# Nanobody design review: a bacterial cupin type-2 domain-containing protein

Target sequence: MDKYLITREEIDTLTGISKTHFLNDNAKRSNKSLGDLTGLTGFGFHIIEVEPGRESSEFHKHYHEDECVYVLEGEATAKIGAHSYSIKAGDFIGYRAGGQAHSIENTGDTTLKCIVVGQRLDHDVGDYPNLQKRIYRQQGLPWNLVDIAAISEPKAGKKV

Starting nanobody, numbered sequentially along the chain: QVQLVESGGGLVQAGGSLRLSCAASGRTFSNYIMGWFRQAPGKEREFVAAINRLGTATYYADSVKGRFTISRDNAKNTVYLQMNSLKPEDTAVYYCAASQGEWRQARYKHFYDYWGQGTQVTVSS

Backbone model:
């Protein structure tokens, strides 16, 4: 079937997929991945729900992919770099590629509901600064997660 | 947490048709992207077709495009592969697979977490 439109009624009846981040047992959310359901490949478009006390993700940054969040309902705390910000329904966060690491914790007492949009490039690199890990994502390959301390920095070509 | 069982394989003459079925048991079937792969003797397992969780998007390998159709019935927890205009090079064990990851990854075997035991398809000339 060639489907472009998912109506509000259809979205409301979808079962969200519960996801727990592979590096953070408290980063637990429900996803409705609307982009995937209509065959989009260039970016993810998700409606997410995060319960009080939970996080949306492990604290991270992307080197190549832009990501953004729009708050639909509720209140939360966004960590961006060394700073914390209160966010609420109607707020927008643009997480530009190469910017500061970020995460959201639902510090409120009701469900946090957001739209999350993220690019899906053929290649991206991400850092988890609090865990000192780096993730390499290449289309068609499994994700590679490495300890940053194990990475060497060779230079191209040496003079003899 | 999901178990997959293929059926419908067999021997067929070139130009014929077969319909494979994959019955899923266990957790919610409608949350899974479903794929079909095949493996001929001495070859790597290769991608055939994939269908997203609602049946609203599909991928096909170039070698089967226009001849094979993937479909699903979420009420029956079943995914199908309709194979038309079969050729001897379609001879292989056909495997059903399932995953909850990103749709764009559905062509790659490492994407899939759960696999069936396979069903043999033999196409004679």
């Amino acid at each position: 079937m060639d489907k472009y439109l998912i109506t509000r009624e259809e979205i409301d009846t979808l079962t969200g997929i519960s996801k727990t981040h592979f590096l953070n047992d408290n980063a637990k959310r429900s996803n409705k991945s609307l982009g995937d359901l209509t065959g989009l490949t260039g970016f993810g478009f998700h409606i997410i729900e995060v319960e009080p006390g939970r996080e949306s993700s492990e604290f991270h940054k992307h080197y190549h992919e832009d990501e953004c969040v729009y708050v639909l309902e509720g209140e939360a705390t966004a960590k961006i770099g060394a700073h914390s910000y209160s966010i609420k329904a109607g707020d927008f966060i643009g997480y530009r590629a190469g910017g500061q690491a970020h995460s959201i914790e639902n510090t409120g007492d009701t469900t946090l509901k957001c739209i999350v949009v993220g690019q899906r490039l053929d290649h991206d690199v991400g850092d988890y600064p609090n865990l000192q890990k780096r993730i390499y994502r290449q289309q068609g390959l499994p994700w590679n997660l490495v300890d940053i301390a194990a990475i060497s920095e060779p230079k191209a070509g040496k003079k003899v | 947490q999901v178990q997959l069982v293929e059926s419908g394989g067999g021997l067929v003459q070139a130009g014929g048709s077969l319909r494979l079925s994959c019955a899923a048991s266990g957790r919610t079937f409608s949350n899974y992207i479903m794929g079909w792969f095949r493996q001929a003797p001495g070859k790597e397992r290769e991608f055939v077709a994939a269908i997203n969780r609602l049946g609203t998007a599909t991928y096909y390998a170039d070698s089967v495009k226009g001849r094979f159709t993937i479909s699903r019935d979420n009420a029956k927890n079943t995914v199908y592969l309709q194979m038309n205009s079969l050729k001897p090079e379609d001879t292989a064990v056909y495997y059903c697979a399932a995953s909850q990851g990103e749709w764009r990854q559905a062509r790659y075997k490492h994407f899939y977490d759960y696999w069936g035991q396979g069903t043999q398809v033999t196409v004679s000339s």

The structures and binding effects described here, however plausible, are computed predictions and have not been measured.

## 1. N31S and W103K

Binder N31 in CDR1 rests against target I17, and W103 in CDR3 lies over target D36 and G39. With both replaced, the design is predicted to bind far worse than the start, which is retained. No reliable pose emerges. Losing the broad indole surface is a plausible cause, but the two effects cannot be separated.

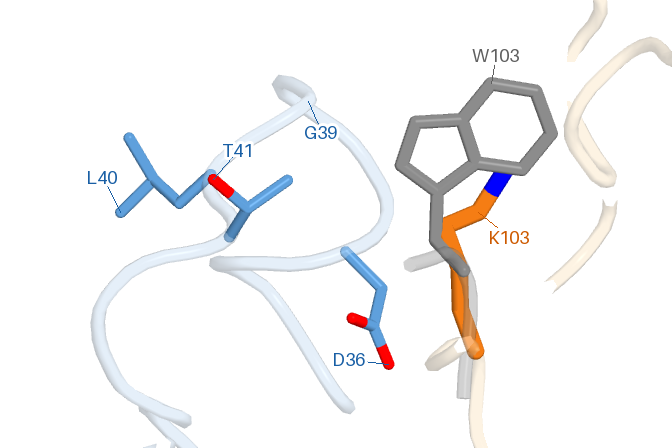
W103K overlaid on the earlier pose near target D36 and G39, with the old side chain gray, the new one orange and target residues blue. In every panel, a dashed line is a polar contact in that particular model; the discussion ignores those that don't recur across predictions.

## 2. T56V and R104E

In CDR2, binder T56 touches target K3 and hydrogen-bonds to the L37 backbone. In CDR3, R104 contacts target T41 and the like-charged R120, and bonds to the backbone of R120 and L121. Predicted affinity decreases sharply, leaving the placement uncertain. Valine removes a hydroxyl and glutamate reverses a charge, and either could be responsible.

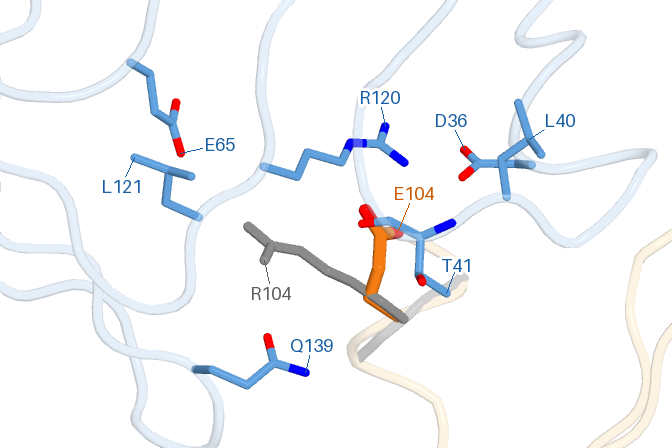
R104E overlaid on the earlier pose near target T41, R120 and L121.

## 3. R53V and T56D

Binder R53 in CDR2 bonds to the target's T15 backbone and touches I17 and L37, while T56 meets target K3 and L37. This design is predicted to bind much worse, with no dependable pose. Aspartate may be costly to bury beside L37, although the valine could also contribute.

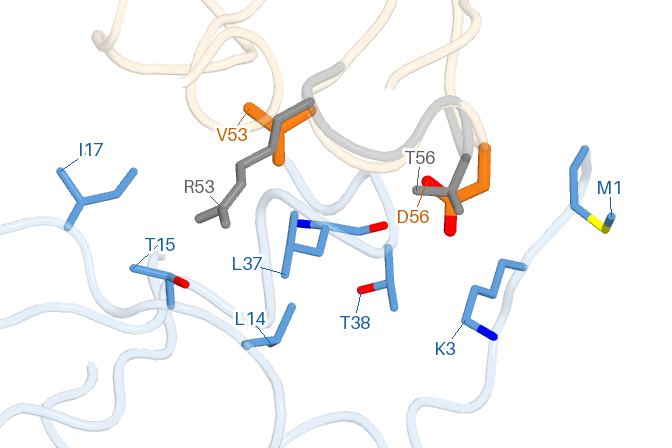
R53V and T56D overlaid on the earlier pose near target K3, T15, I17 and L37.

## 4. R104Q and H110N

Binder R104 lies against target T41 and R120. H110, also in CDR3, bonds to the target's G140 backbone and touches L141 and P142. Predicted affinity decreases greatly, and the new contacts cannot be trusted. Both amides are smaller than the residues they replace and may cover too little surface.

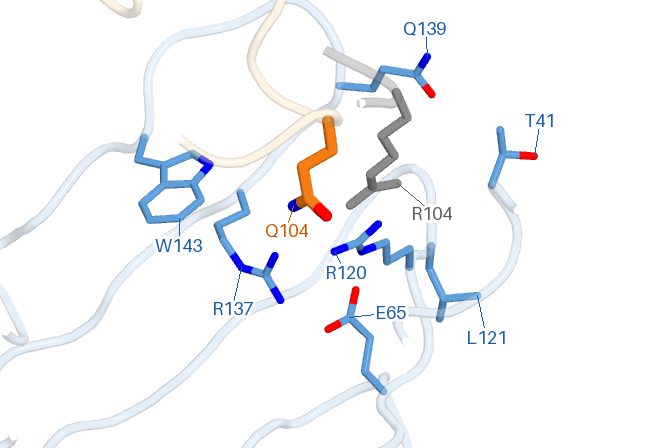
R104Q with target T41, R120, L121 and Q139.

## 5. L54I and H110F

Binder L54 in CDR2 touches target L37, and H110 sits along the target's G140 to P142 loop. Predicted affinity is essentially unchanged, so the start remains the best design so far. I54 keeps the L37 contact, while F110 lies against all three loop residues without the hydrogen bond. A flat ring may matter more here than that bond.

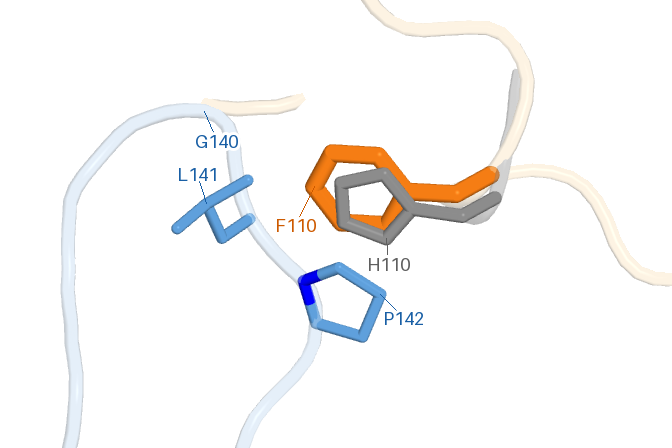
H110F with target G140, L141 and P142.

## 6. T56D and R104M

Both binder residues hydrogen-bond to the target backbone, T56 at L37 and R104 at R120 and L121. The design is predicted to bind far worse and has no clear binding mode. T56D now appears in two large losses, which casts suspicion on it without clearing methionine.

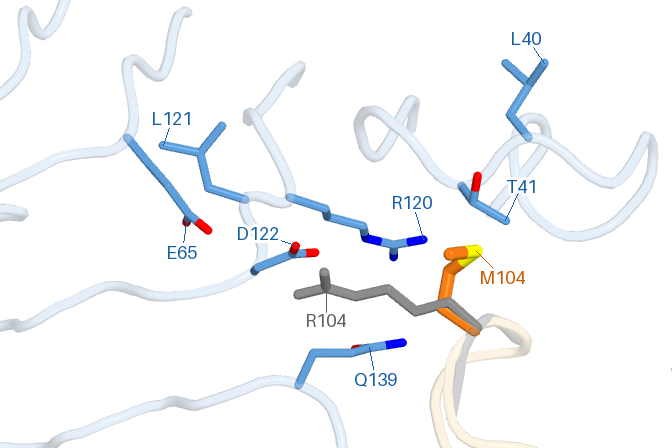
R104M overlaid on the earlier pose near target T41, R120 and L121.

## 7. E102L

Binder E102 in CDR3 lies against target R120 and forms a salt bridge with it. This replacement alone sharply decreases predicted affinity, and no convincing pose remains. Leucine offers bulk but cannot pair with arginine's positive charge, so the lost salt bridge is the likely cause.

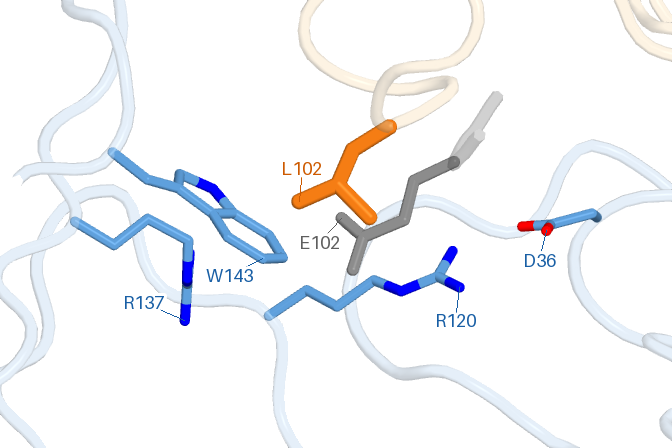
E102L with target D36, R120, R137 and W143.

## 8. N52D

Binder N52 in CDR2 hydrogen-bonds to the backbone of D36 and L37 in a target helix. With aspartate, the design is predicted to bind far worse and cannot be placed reliably. The shape hardly changes, which points to chemistry: aspartate lacks the amide's hydrogen-bond donor and brings a negative charge near target D36.

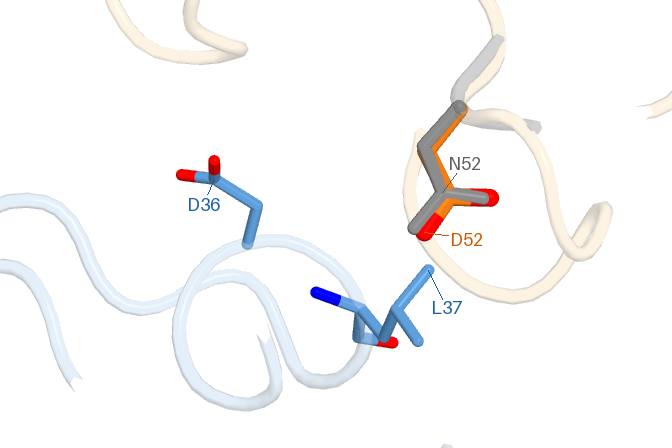
N52D overlaid on the earlier pose near target D36 and L37.

## 9. E102M and R104E

Binder E102 and R104 both contact target R120, the former through a salt bridge. Predicted affinity decreases steeply, and the interface is unresolved. An acid at position 104 apparently cannot stand in for the one removed from 102.

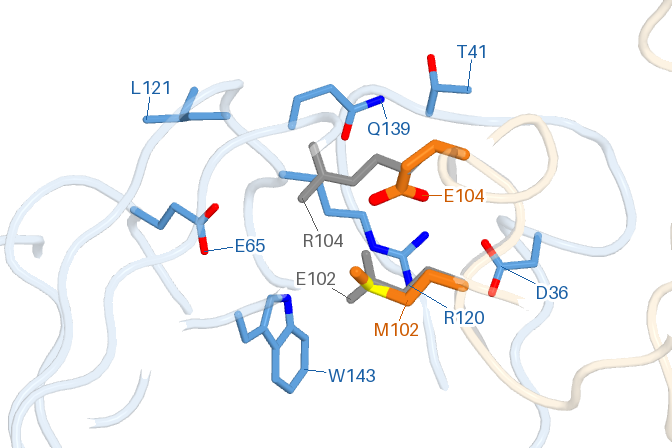
R104E and E102M overlaid on the earlier pose near target T41, R120 and L121.

## 10. H110Q

Binder H110 touches target L141 and P142 and bonds to the G140 backbone. The design is predicted to bind worse, with an uncertain pose. Glutamine can still form hydrogen bonds but has no ring. Together with the tolerated phenylalanine in design 5, this suggests that the target loop prefers an aromatic partner.

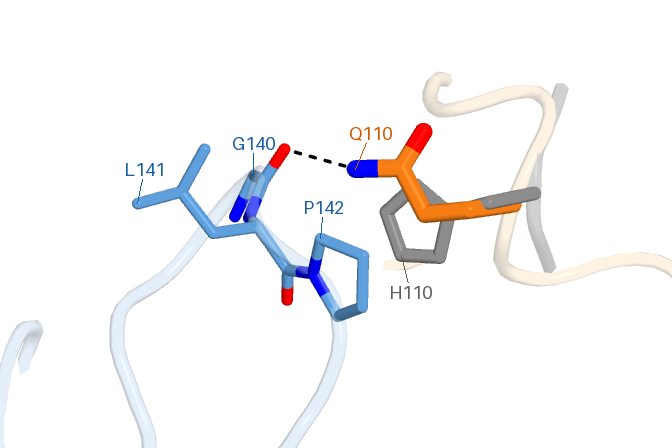
H110Q with target G140, L141 and P142.

## 11. W103R and R104K

Binder W103 covers target D36 and G39, while R104 meets target T41 and R120. Predicted affinity decreases greatly, and no trustworthy contacts emerge. As in design 1, a flexible cation may be a poor substitute for tryptophan, but again a second replacement clouds the reading.

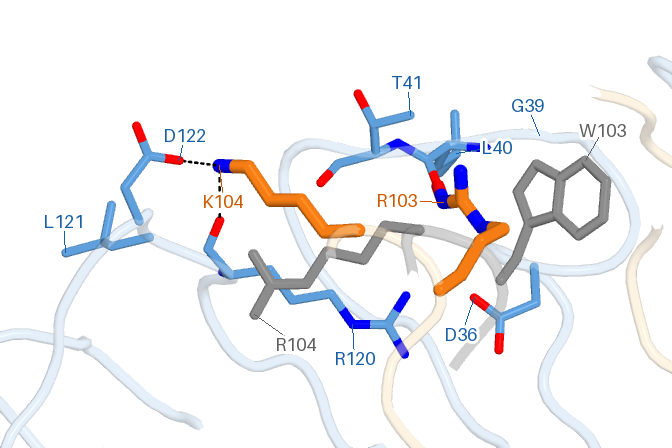
R104K and W103R with target D36, G39, T41 and R120.

## 12. L54D and R104K

Binder L54 makes a hydrophobic contact with target L37, and R104 reaches the target backbone at R120 and L121. The pair is predicted to bind far worse than the start, still the best design so far. There is no settled pose. A charge beside L37 is plausibly unfavorable, though lysine's share is unknown.

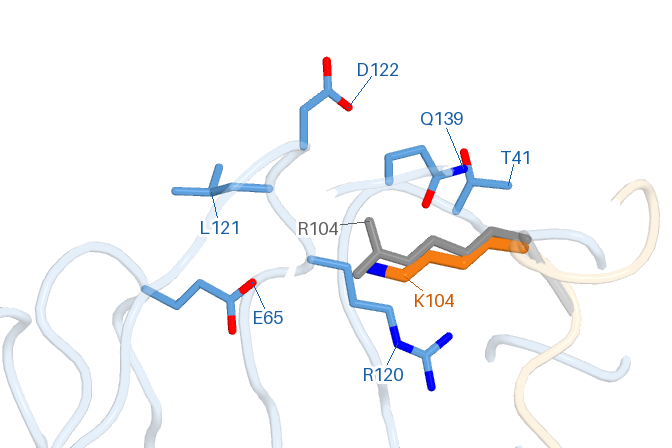
R104K overlaid on the earlier pose near target T41, R120 and L121.

## 13. N31T

Binder N31 touches I17 on a target strand. With threonine, predicted affinity increases, and this becomes the best design so far. T31 contacts target T15 as well as I17. Elsewhere, binder L54 gains a contact with target L14, and binder Q100 with target I17. The branched side chain probably fits this partly nonpolar patch better than an amide does.

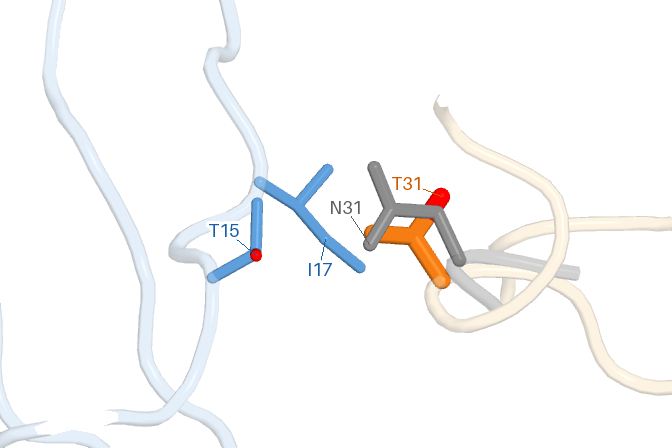
N31T with target T15 and I17.

## 14. T31I and T56S

Binder T31 rests on target T15 and I17, while T56 touches target K3 and bonds to the L37 backbone. The design is predicted to bind about as well as design 13, and neither replacement is kept. Both new residues preserve those contacts, suggesting that branching at 31 and a hydroxyl at 56 suffice. The contacts that binder L54 and Q100 had just gained disappear without evident net cost.

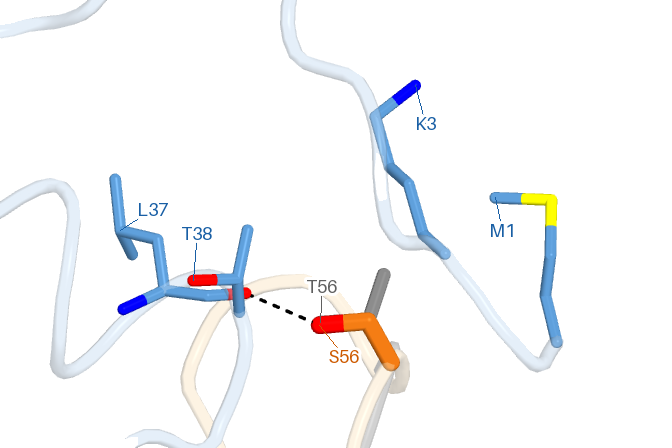
T56S with target K3, L37 and T38.

## 15. R53S and S99T

Binder R53 bonds to the target's T15 backbone and touches L37, whereas S99 in CDR3 has no consistent target contact. The design is predicted to bind better than design 13, and both replacements carry forward. S53 only grazes L37, and T99 still has no stable partner. Binder F111 gains contacts with target G140 and L141, while binder Q105 loses a hydrogen bond to target Q139 and H110 loses its packing against G140. A smaller residue at 53 may let the binder settle differently, but the contacts give no clear explanation.

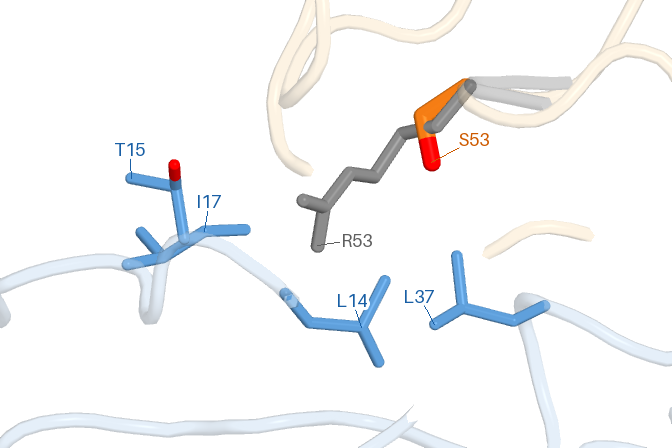
R53S with target T15, I17 and L37.

## 16. G55P and R104H

Binder G55 in CDR2 just brushes target M1. R104 lies against target T41, R120 and Q139, with hydrogen bonds to R120, L121 and Q139. Predicted affinity increases over design 15, making this the best design so far.

P55 makes no lasting contact, and H104 still touches T41 and R120 but forms none of those bonds. Binder T56, Y108 and H110 gain packing against target T38, Q139 and G140, respectively, while L54 loses target L14. The mostly neutral histidine may ease repulsion from R120, with its ring perhaps fitting better than glutamine or methionine. Proline may also stiffen CDR2, so neither replacement can take sole credit.

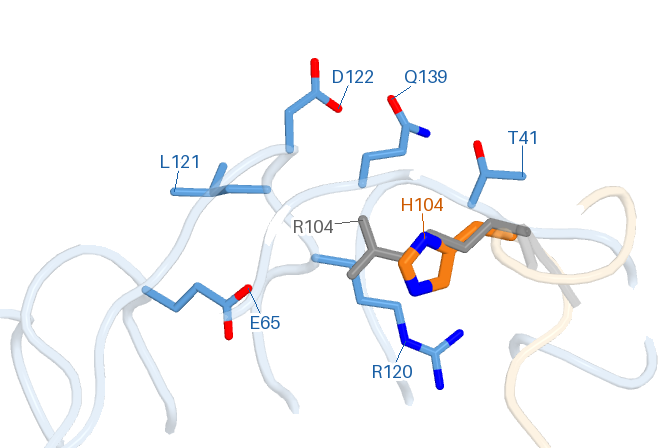
R104H with target T41, R120, L121 and Q139.

## 17. S53R

Binder S53 makes only glancing contact with target L37. With arginine restored, the design is predicted to bind worse than design 16, so serine stays. R53 packs against L37 without regaining its bond to target T15, and binder H110 loses its bond to target G140. Design 5 tolerates losing that bond, so the cause may be a broader shift in fit from the bulkier side chain.

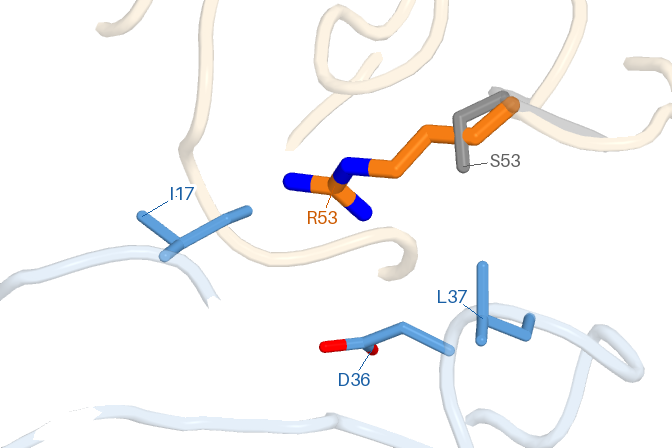
S53R with target I17, D36 and L37.

## 18. N52L and E102M

Binder N52 bonds to the target backbone at D36 and L37, and E102 pairs with target R120. Predicted affinity decreases sharply relative to design 16, and no credible pose is found. Neither nonpolar side chain can make the original polar interaction, a likely cause that agrees with designs 7 and 8.

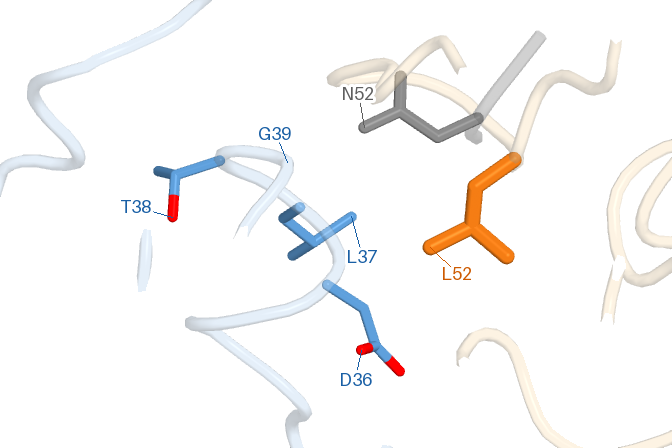
N52L with target D36, L37, T38 and G39.

## The best design overall

Design 16 is the best overall, carrying N31T, R53S, G55P, S99T and R104H. It is predicted to bind far better than the start, with a confidently modelled interface.

Final sequence: QVQLVESGGGLVQAGGSLRLSCAASGRTFSTYIMGWFRQAPGKEREFVAAINSLPTATYYADSVKGRFTISRDNAKNTVYLQMNSLKPEDTAVYYCAATQGEWHQARYKHFYDYWGQGTQVTVSS

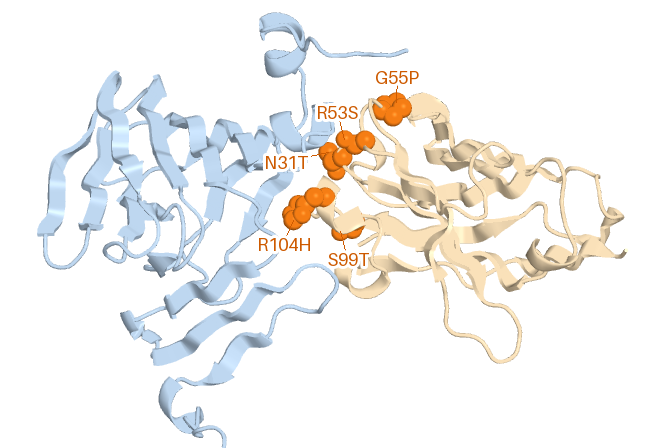
The whole final complex, with the target pale blue, the binder pale orange and side chains that differ from the start as orange spheres.

## What this target wants from a binder

The predictions favor two polar anchors, each supported by a single replacement: an amide at binder position 52 for the target's D36 and L37 backbone, and an acid at 102 for target R120. They also favor a ring at 110 against target G140 to P142, a branched residue such as threonine at 31 against target T15 and I17, and serine over arginine at 53.

Paired replacements suggest, less firmly, an aliphatic residue at 54 and a small hydroxyl residue at 56 beside target L37, tryptophan at 103 over target D36 and G39, and histidine at 104 together with proline at 55. Binder Q100, Y108 and F111 also contact the target, but their preferences are untested.

The predictions argue against an acid at 52, a nonpolar residue at 102 and an amide at 110. More tentatively, they disfavor acids at 54 or 56, cations at 103, and glutamate, glutamine, methionine or lysine at 104.